Changing a minibinder against the PNKP phosphatase domain

Target, the phosphatase domain of a polynucleotide kinase (PNKP) protein: MFVIFDLDGTLADVDHRRHLVNGPRPDWPSFYRSCVSDSPKHEVIGALKAHLKAGHRVEIWSGRSDEVRAHTHDWLEEHGIDPSLLTRMRDARDFTPDHILKRNWLMACDARPDAVYDDRNKVVDMWRAEGIPCFQVAPGDF

Starting binder, 66 residues: QNDPNAIERSFLALLTKEQVARARPMFEAVSEAQAGEPDGYTMEMDPDGVELPDGTIRQRIIVTQR

The two are predicted to dock like this:
Amino acid sequence: MFVIFDLDGTLADVDHRRHLVNGPRPDWPSFYRSCVSDSPKHEVIGALKAHLKAGHRVEIWSGRSDEVRAHTHDWLEEHGIDPSLLTRMRDARDFTPDHILKRNWLMACDARPDAVYDDRNKVVDMWRAEGIPCFQVAPGDF
Amino acid sequence: QNDPNAIERSFLALLTKEQVARARPMFEAVSEAQAGEPDGYTMEMDPDGVELPDGTIRQRIIVTQR
Repeated sequence: MFVIFDLDGTLADVDHRRHLVNGPRPDWPSFYRSCVSDSPKHEVIGALKAHLKAGHRVEIWSGRSDEVRAHTHDWLEEHGIDPSLLTRMRDARDFTPDHILKRNWLMACDARPDAVYDDRNKVVDMWRAEGIPCFQVAPGDF
Repeated sequence: QNDPNAIERSFLALLTKEQVARARPMFEAVSEAQAGEPDGYTMEMDPDGVELPDGTIRQRIIVTQR
């Protein structure tokens, strides 16, 4: 099987840094740099590791800016995830909305995923509209 | 298995009914591939998914690390 995991909000909890960009003067540089402090979502990481141990192709596709690629690799490694699984990342100058960005990556990919783990509604809607099963990771409340 | 040292975690996923049906054999296959493995991960779907007003199923996915 081929499975894709989103990073922000799926493998990593990003709530601690949202305040940096919620106000009238967003501090995007600090927001991106704070990714080293993201809490791991162990339950979703467990699913990623289960797929790997089953012999599945696993990739991480992130709309996170590649300005923090090195920090992101360090975070992945710290939490037991091979950084080479991060095969798609947003170019720092690319302002395309996440759902369009990921659709473009899908159309350019050499194979179609059998399943995707993602949390954002518009991205999940895009995966499902393309005929790809999407496990929409939800918060513990709704 | 009721191993008191196993670590069980879960997350909620919102799925269509078709996706629930397709995902069940996938998770069984993942779990079977790791039968008898040290430090293995198993995946299950809670049998009691909750249908939401929009027709999607709120499904608990249980991941157990041994």

The site combined a target helix, running through E43, A47, A50 and A54, with a target strand and its flanking loops, from P133 to F142. The binder's first strand made backbone hydrogen bonds with target Q136 and A138. Its first helix lay across target P133, F135 and A54, and its second and fourth strands met the target helix. All structures and binding effects described here were predicted, and none was measured.

Step 1. Q19M and V63K together were computed to be strongly unfavorable. Binder Q19, in the first helix, had rested on target P133, and binder V63, in the fourth strand, on target G46 and A47. The variant could not be placed reliably, so its contacts were unknown. A long, charged lysine may have fitted poorly against such small residues. The starting design remained the current lead.

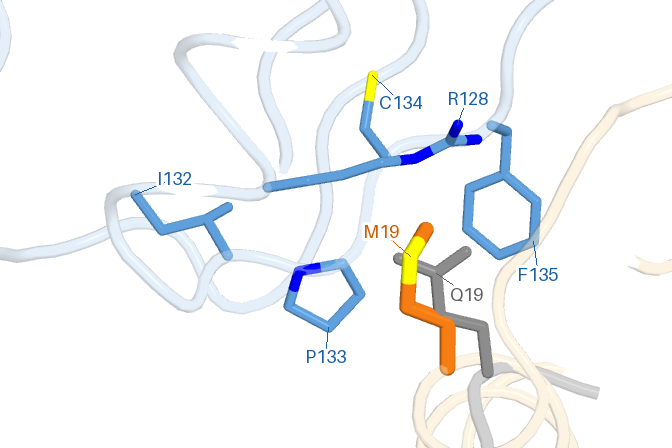
Q19M, with the old side chain in gray, the new one in orange, and target residues including R128, P133 and F135 in blue. Throughout, dashed lines are the polar contacts of just the one model drawn; the text follows the consensus of the predictions, so the two can differ.

Step 2. The pair L15P and M26N was computed to be unfavorable. Both original residues had touched target F135, and binder M26 also reached target M1 and H51. No dependable pose emerged. Proline may have distorted the first strand, while the shorter, polar asparagine may have covered the hydrophobic patch less well.

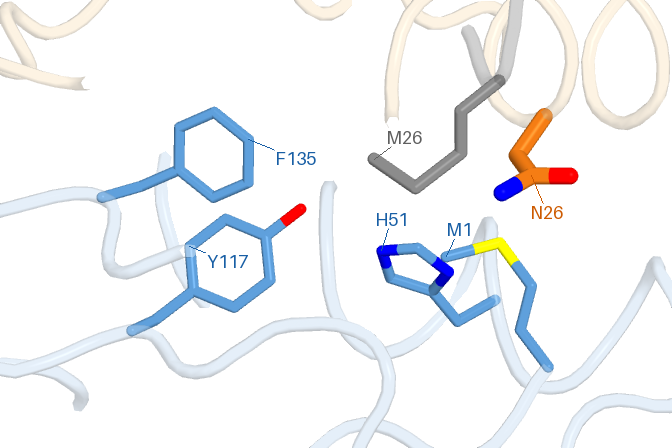
M26N beside target M1, H51, Y117 and F135.

Step 3. Combining R22Y, Q34R, G40P and L52N was computed to be very unfavorable. Binder R22 had leaned on target P133, and binder Q34 had hydrogen-bonded to the backbone of target A50. Binder G40 only grazed the target, and L52 had no lasting contact. With the new pose uncertain, either a disturbed helix face or a proline straining the second strand was plausible.

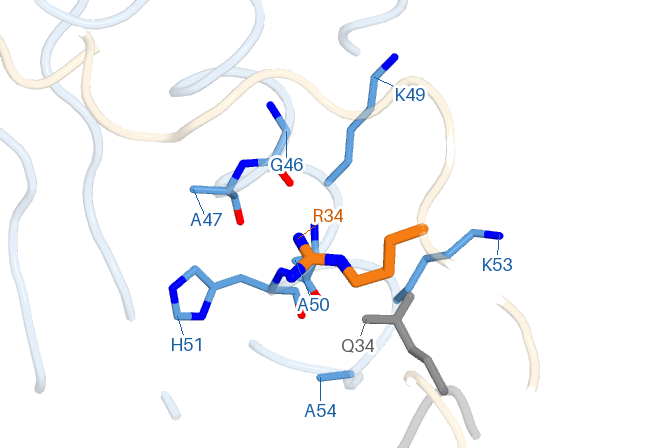
Q34R near target A50, K53 and A54, with the variant laid onto the earlier pose.

Step 4. S10Q, A13Y and Q19W were computed to be unfavorable as a set. In the binder's first strand, S10 had brushed target E43, and A13 had brushed target F135 and Q136. All three replacements were larger, including the tryptophan at the position facing target P133. Crowding was possible, though there was no trustworthy pose to confirm it.

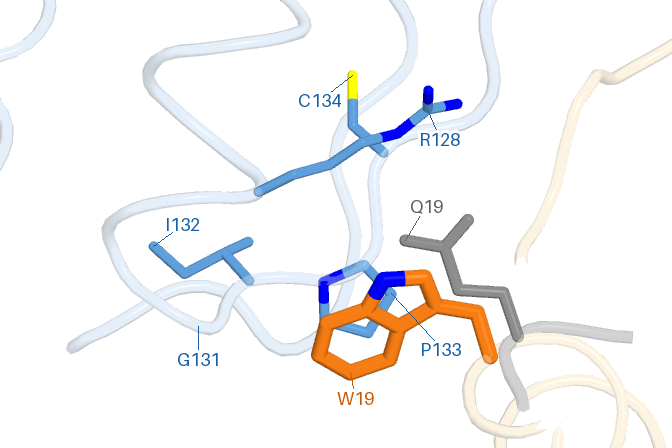
Q19W with target R128, G131, P133 and C134.

Step 5. On its own, P38E was computed to be unfavorable. This binder loop proline had only skimmed target K53, and the variant's placement was uncertain, so contacts did not explain the result. Proline's restraint on the loop may have mattered more than any attraction between glutamate and lysine.

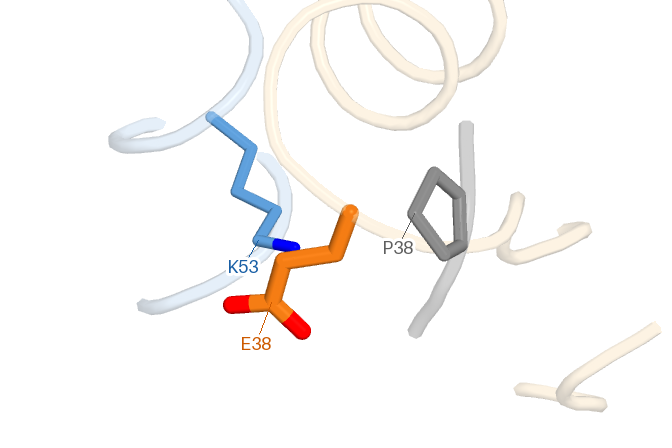
P38E and target K53, with the variant laid onto the earlier pose.

Step 6. The single change R22I was computed to be strongly unfavorable. The arginine had extended from the binder's first helix to target P133, whereas the variant had no reliable pose. Arginine offers a flexible stem and a charged, hydrogen-bonding tip, and the loss suggested that a hydrophobic side chain could not substitute for them here.

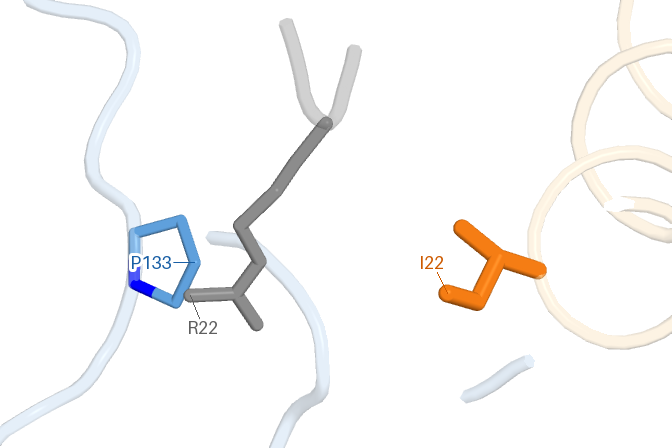
R22I and target P133, with the variant laid onto the earlier pose.

Step 7. A variant carrying R9K, Q34I and V63K was computed to be highly unfavorable. Binder R9 had lain against target H42 and E43, and lysine at least kept its charge. Isoleucine, however, could not reproduce the side-chain hydrogen bond from binder Q34 to target A50, and position 63 again gained a charge. The pose was unresolved, and no single change could be blamed.

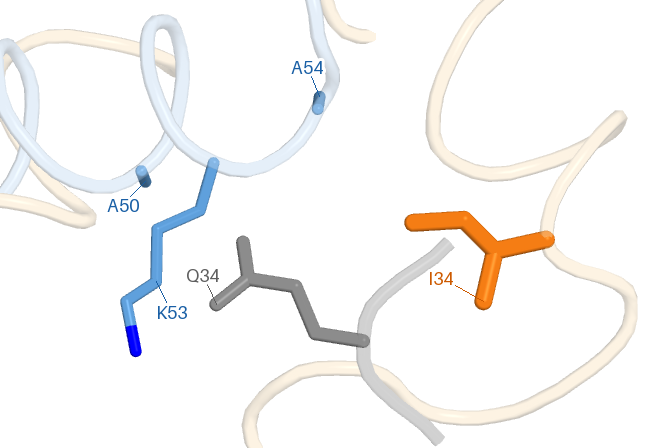
Q34I near target A50, K53 and A54, with the variant laid onto the earlier pose.

Step 8. R22W with P38M was computed to be very unfavorable. The changes removed the binder arginine on target P133 and the loop proline near target K53, and the new contacts could not be established. Replacing either residue alone had already hurt, so both losses may have contributed.

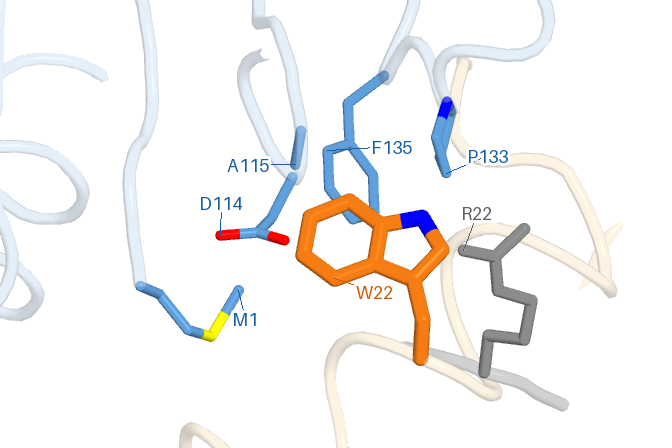
R22W near target A115, P133 and F135, with the variant laid onto the earlier pose.

Step 9. Together, A13L, Q19F and M26E were computed to be strongly unfavorable. The original residues had all sat around target P133 and F135. No pose was dependable, but glutamate in place of binder M26 may have forced a charge into a largely hydrophobic patch. The starting design was still the current lead.

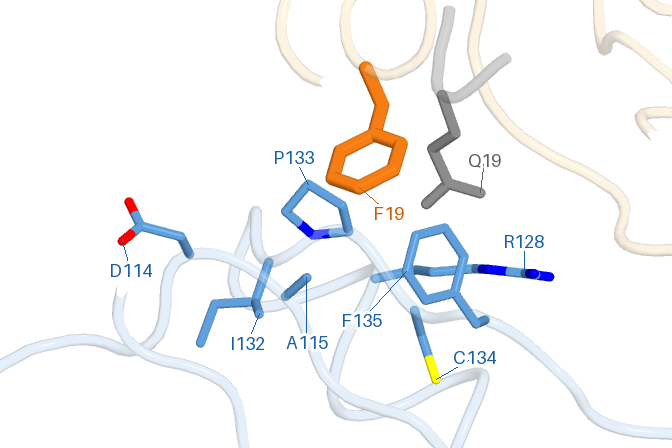
Q19F among target R128, P133, C134 and F135.

Step 10. A23L was computed to be favorable and became the current lead. From the binder's first helix, alanine had reached only target F135, while leucine covered P133 too, probably filling spare hydrophobic space. The pose shifted with it. Binder L12 switched its backbone pairing from target A138 to Q136, and binder S10 took over A138. Binder F11 gained target F135 and lost E43.

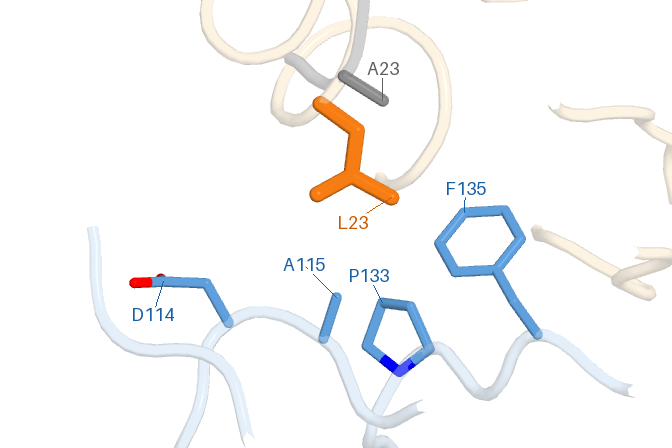
A23L beside target P133 and F135, with the old binder laid onto the new pose.

Step 11. The first-strand changes R9K and L12Y were computed to be favorable, and both were carried forward. Binder K9 met target E43 as the arginine had. Binder Y12 kept the backbone pairing with target Q136 but lost a hydrogen bond to target R128. Nearby, binder F11 regained target E43 and left F135, and binder S10 let go of target A138. These exchanges did not clearly explain the gain.

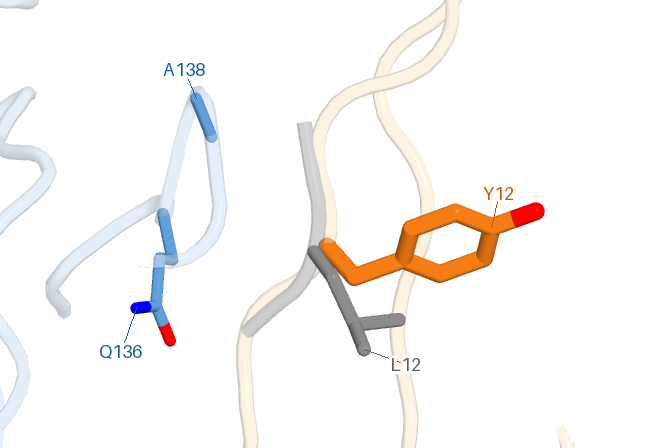
L12Y with target Q136 and A138.

Step 12. K9R, Q19D, F27V and A33E were jointly computed to be favorable, and the variant became the current lead. Binder Q19 had hydrogen-bonded to the backbone of target G131. D19 instead formed a salt bridge with target R128 and a hydrogen bond to the backbone of target C134, while staying on P133. Binder R9 recovered target H42, binder V27 kept target F135 but lost H51, and binder E33 gave up the alanine's contacts with target K53 and A54. The pose moved, pairing binder Y12 with target A138. The salt bridge was an attractive explanation, but Q19D was never tested alone.

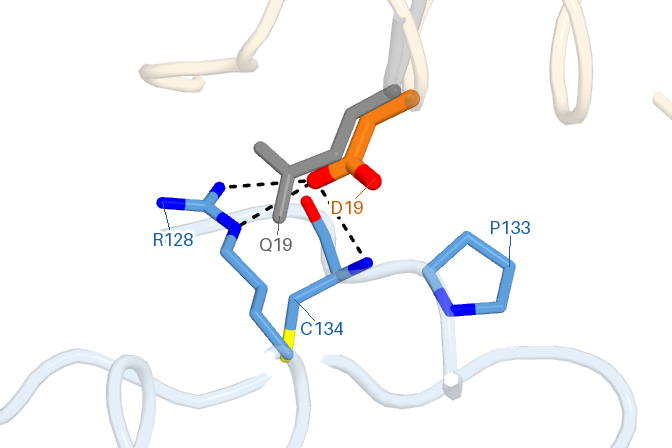
Q19D beside target R128, P133 and C134, with the old binder laid onto the new pose.

Step 13. The effect of Y12D, D46E and V50G was computed to be roughly neutral, so the current lead stood. Binder position 12 lost its backbone bond to target A138, while positions 46 and 50 had no persistent target contact before or after. Gains elsewhere, including a hydrogen bond from binder E33 to target H56, may have offset the losses.

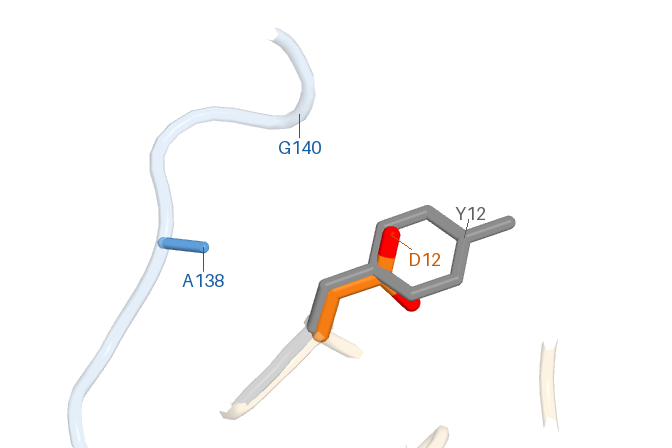
Y12D with target A138 and G140.

Step 14. Y12D alone was computed to make little difference and was not kept. Here the aspartate preserved the backbone bond to target A138. That an aromatic ring could be exchanged for a small acid suggested that this binder position worked mainly through its backbone in this pose.

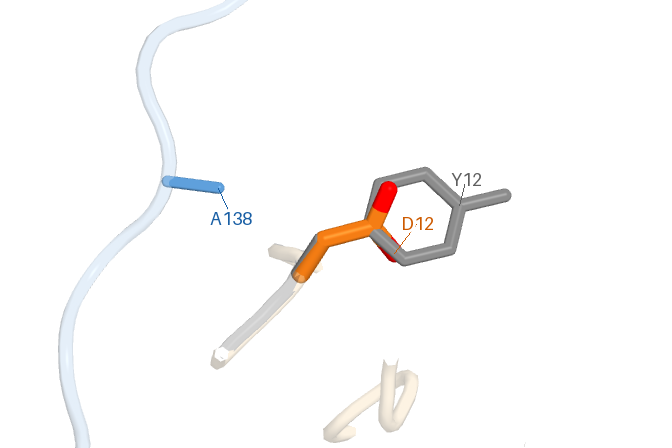
Y12D next to target A138.

Step 15. F11M, L14I and D48V were computed to be favorable, and all entered the current lead. Binder M11 touched target E43, V44, A47 and Y117, just as phenylalanine had. Binder I14 retained the backbone hydrogen bonds with target R128 and Q136, and the loop residue V48 made no stable contact. Binder D39 lost a salt bridge with target K53, so the contacts left the gain unexplained. Flexible methionine may have fitted better, or β-branched isoleucine may have steadied the strand.

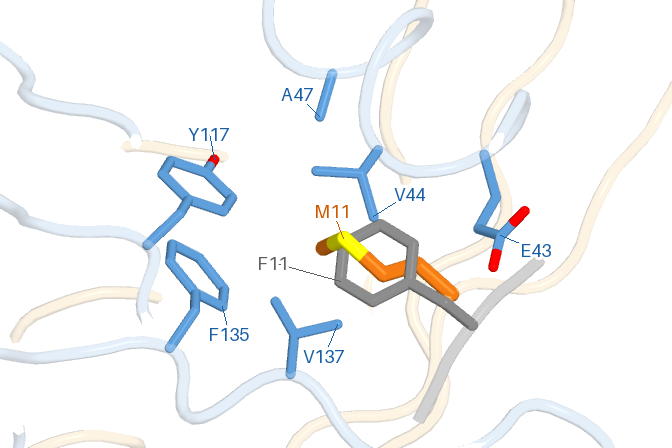
F11M among target E43, V44, A47 and Y117.

Step 16. The combination of R9Y, A13Y, R22W and M43V was computed to be strongly unfavorable and was dropped. Binder A13 had touched only target F135, whereas Y13 also reached Y117, Q136 and V137. Binder M11 lost target V44, A47 and Y117, suggesting that the tyrosine displaced it. Binder W22 stayed on target P133 but lacked arginine's hydrogen bond to the backbone of target G131. Binder V43 only grazed target A50, where methionine had covered both A47 and A50. Any of these losses could have contributed.

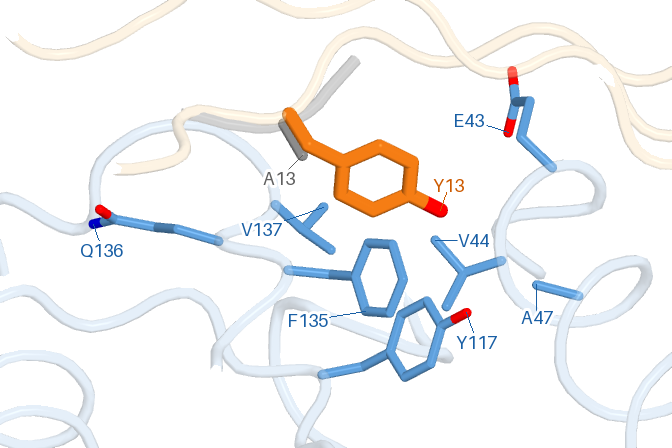
A13Y among target Y117, F135, Q136 and V137.

The best design came from step 15 and was computed to be far more favorable than the start, with a confidently predicted interface. It carried F11M, L12Y, L14I, Q19D, A23L, F27V, A33E and D48V, with position 9 back at arginine.

Final binder: QNDPNAIERSMYAILTKEDVARLRPMVEAVSEEQAGEPDGYTMEMDPVGVELPDGTIRQRIIVTQR

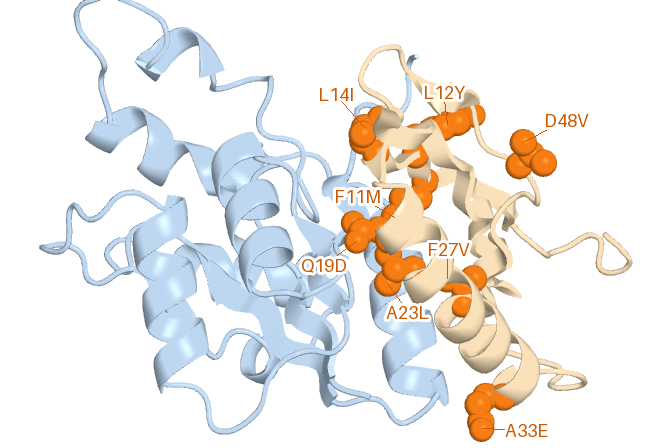
The whole final complex, with the target in pale blue, the binder in pale orange, and side chains that differ from the start as orange spheres.

The predictions favored a binder that paired its backbone with target Q136 and A138, through positions 14 and 12, and surrounded target F135 with nonpolar side chains: A13, L15, L23, M26 and I61. Leucine at 23 was the only gain traced to a single change. Against the target helix, the favored design placed hydrophobic or aromatic residues at 11, 30, 41, 43 and 63. Its polar contacts included aspartate at 19 facing target R128, arginine at 22 reaching target G131 and P133, and glutamine at 34 bonding to the backbone of target A50.

The clearest things to avoid were R22I and P38E, each computed to be unfavorable alone, and every variant lacking binder R22 fared much worse. With less certainty, because the changes came in groups, the predictions also disfavored bulk at binder position 13, hydrophobic residues at 19, polar ones at 26, loss of glutamine at 34, a shorter side chain at 43, lysine at 63, and proline in the interface strands.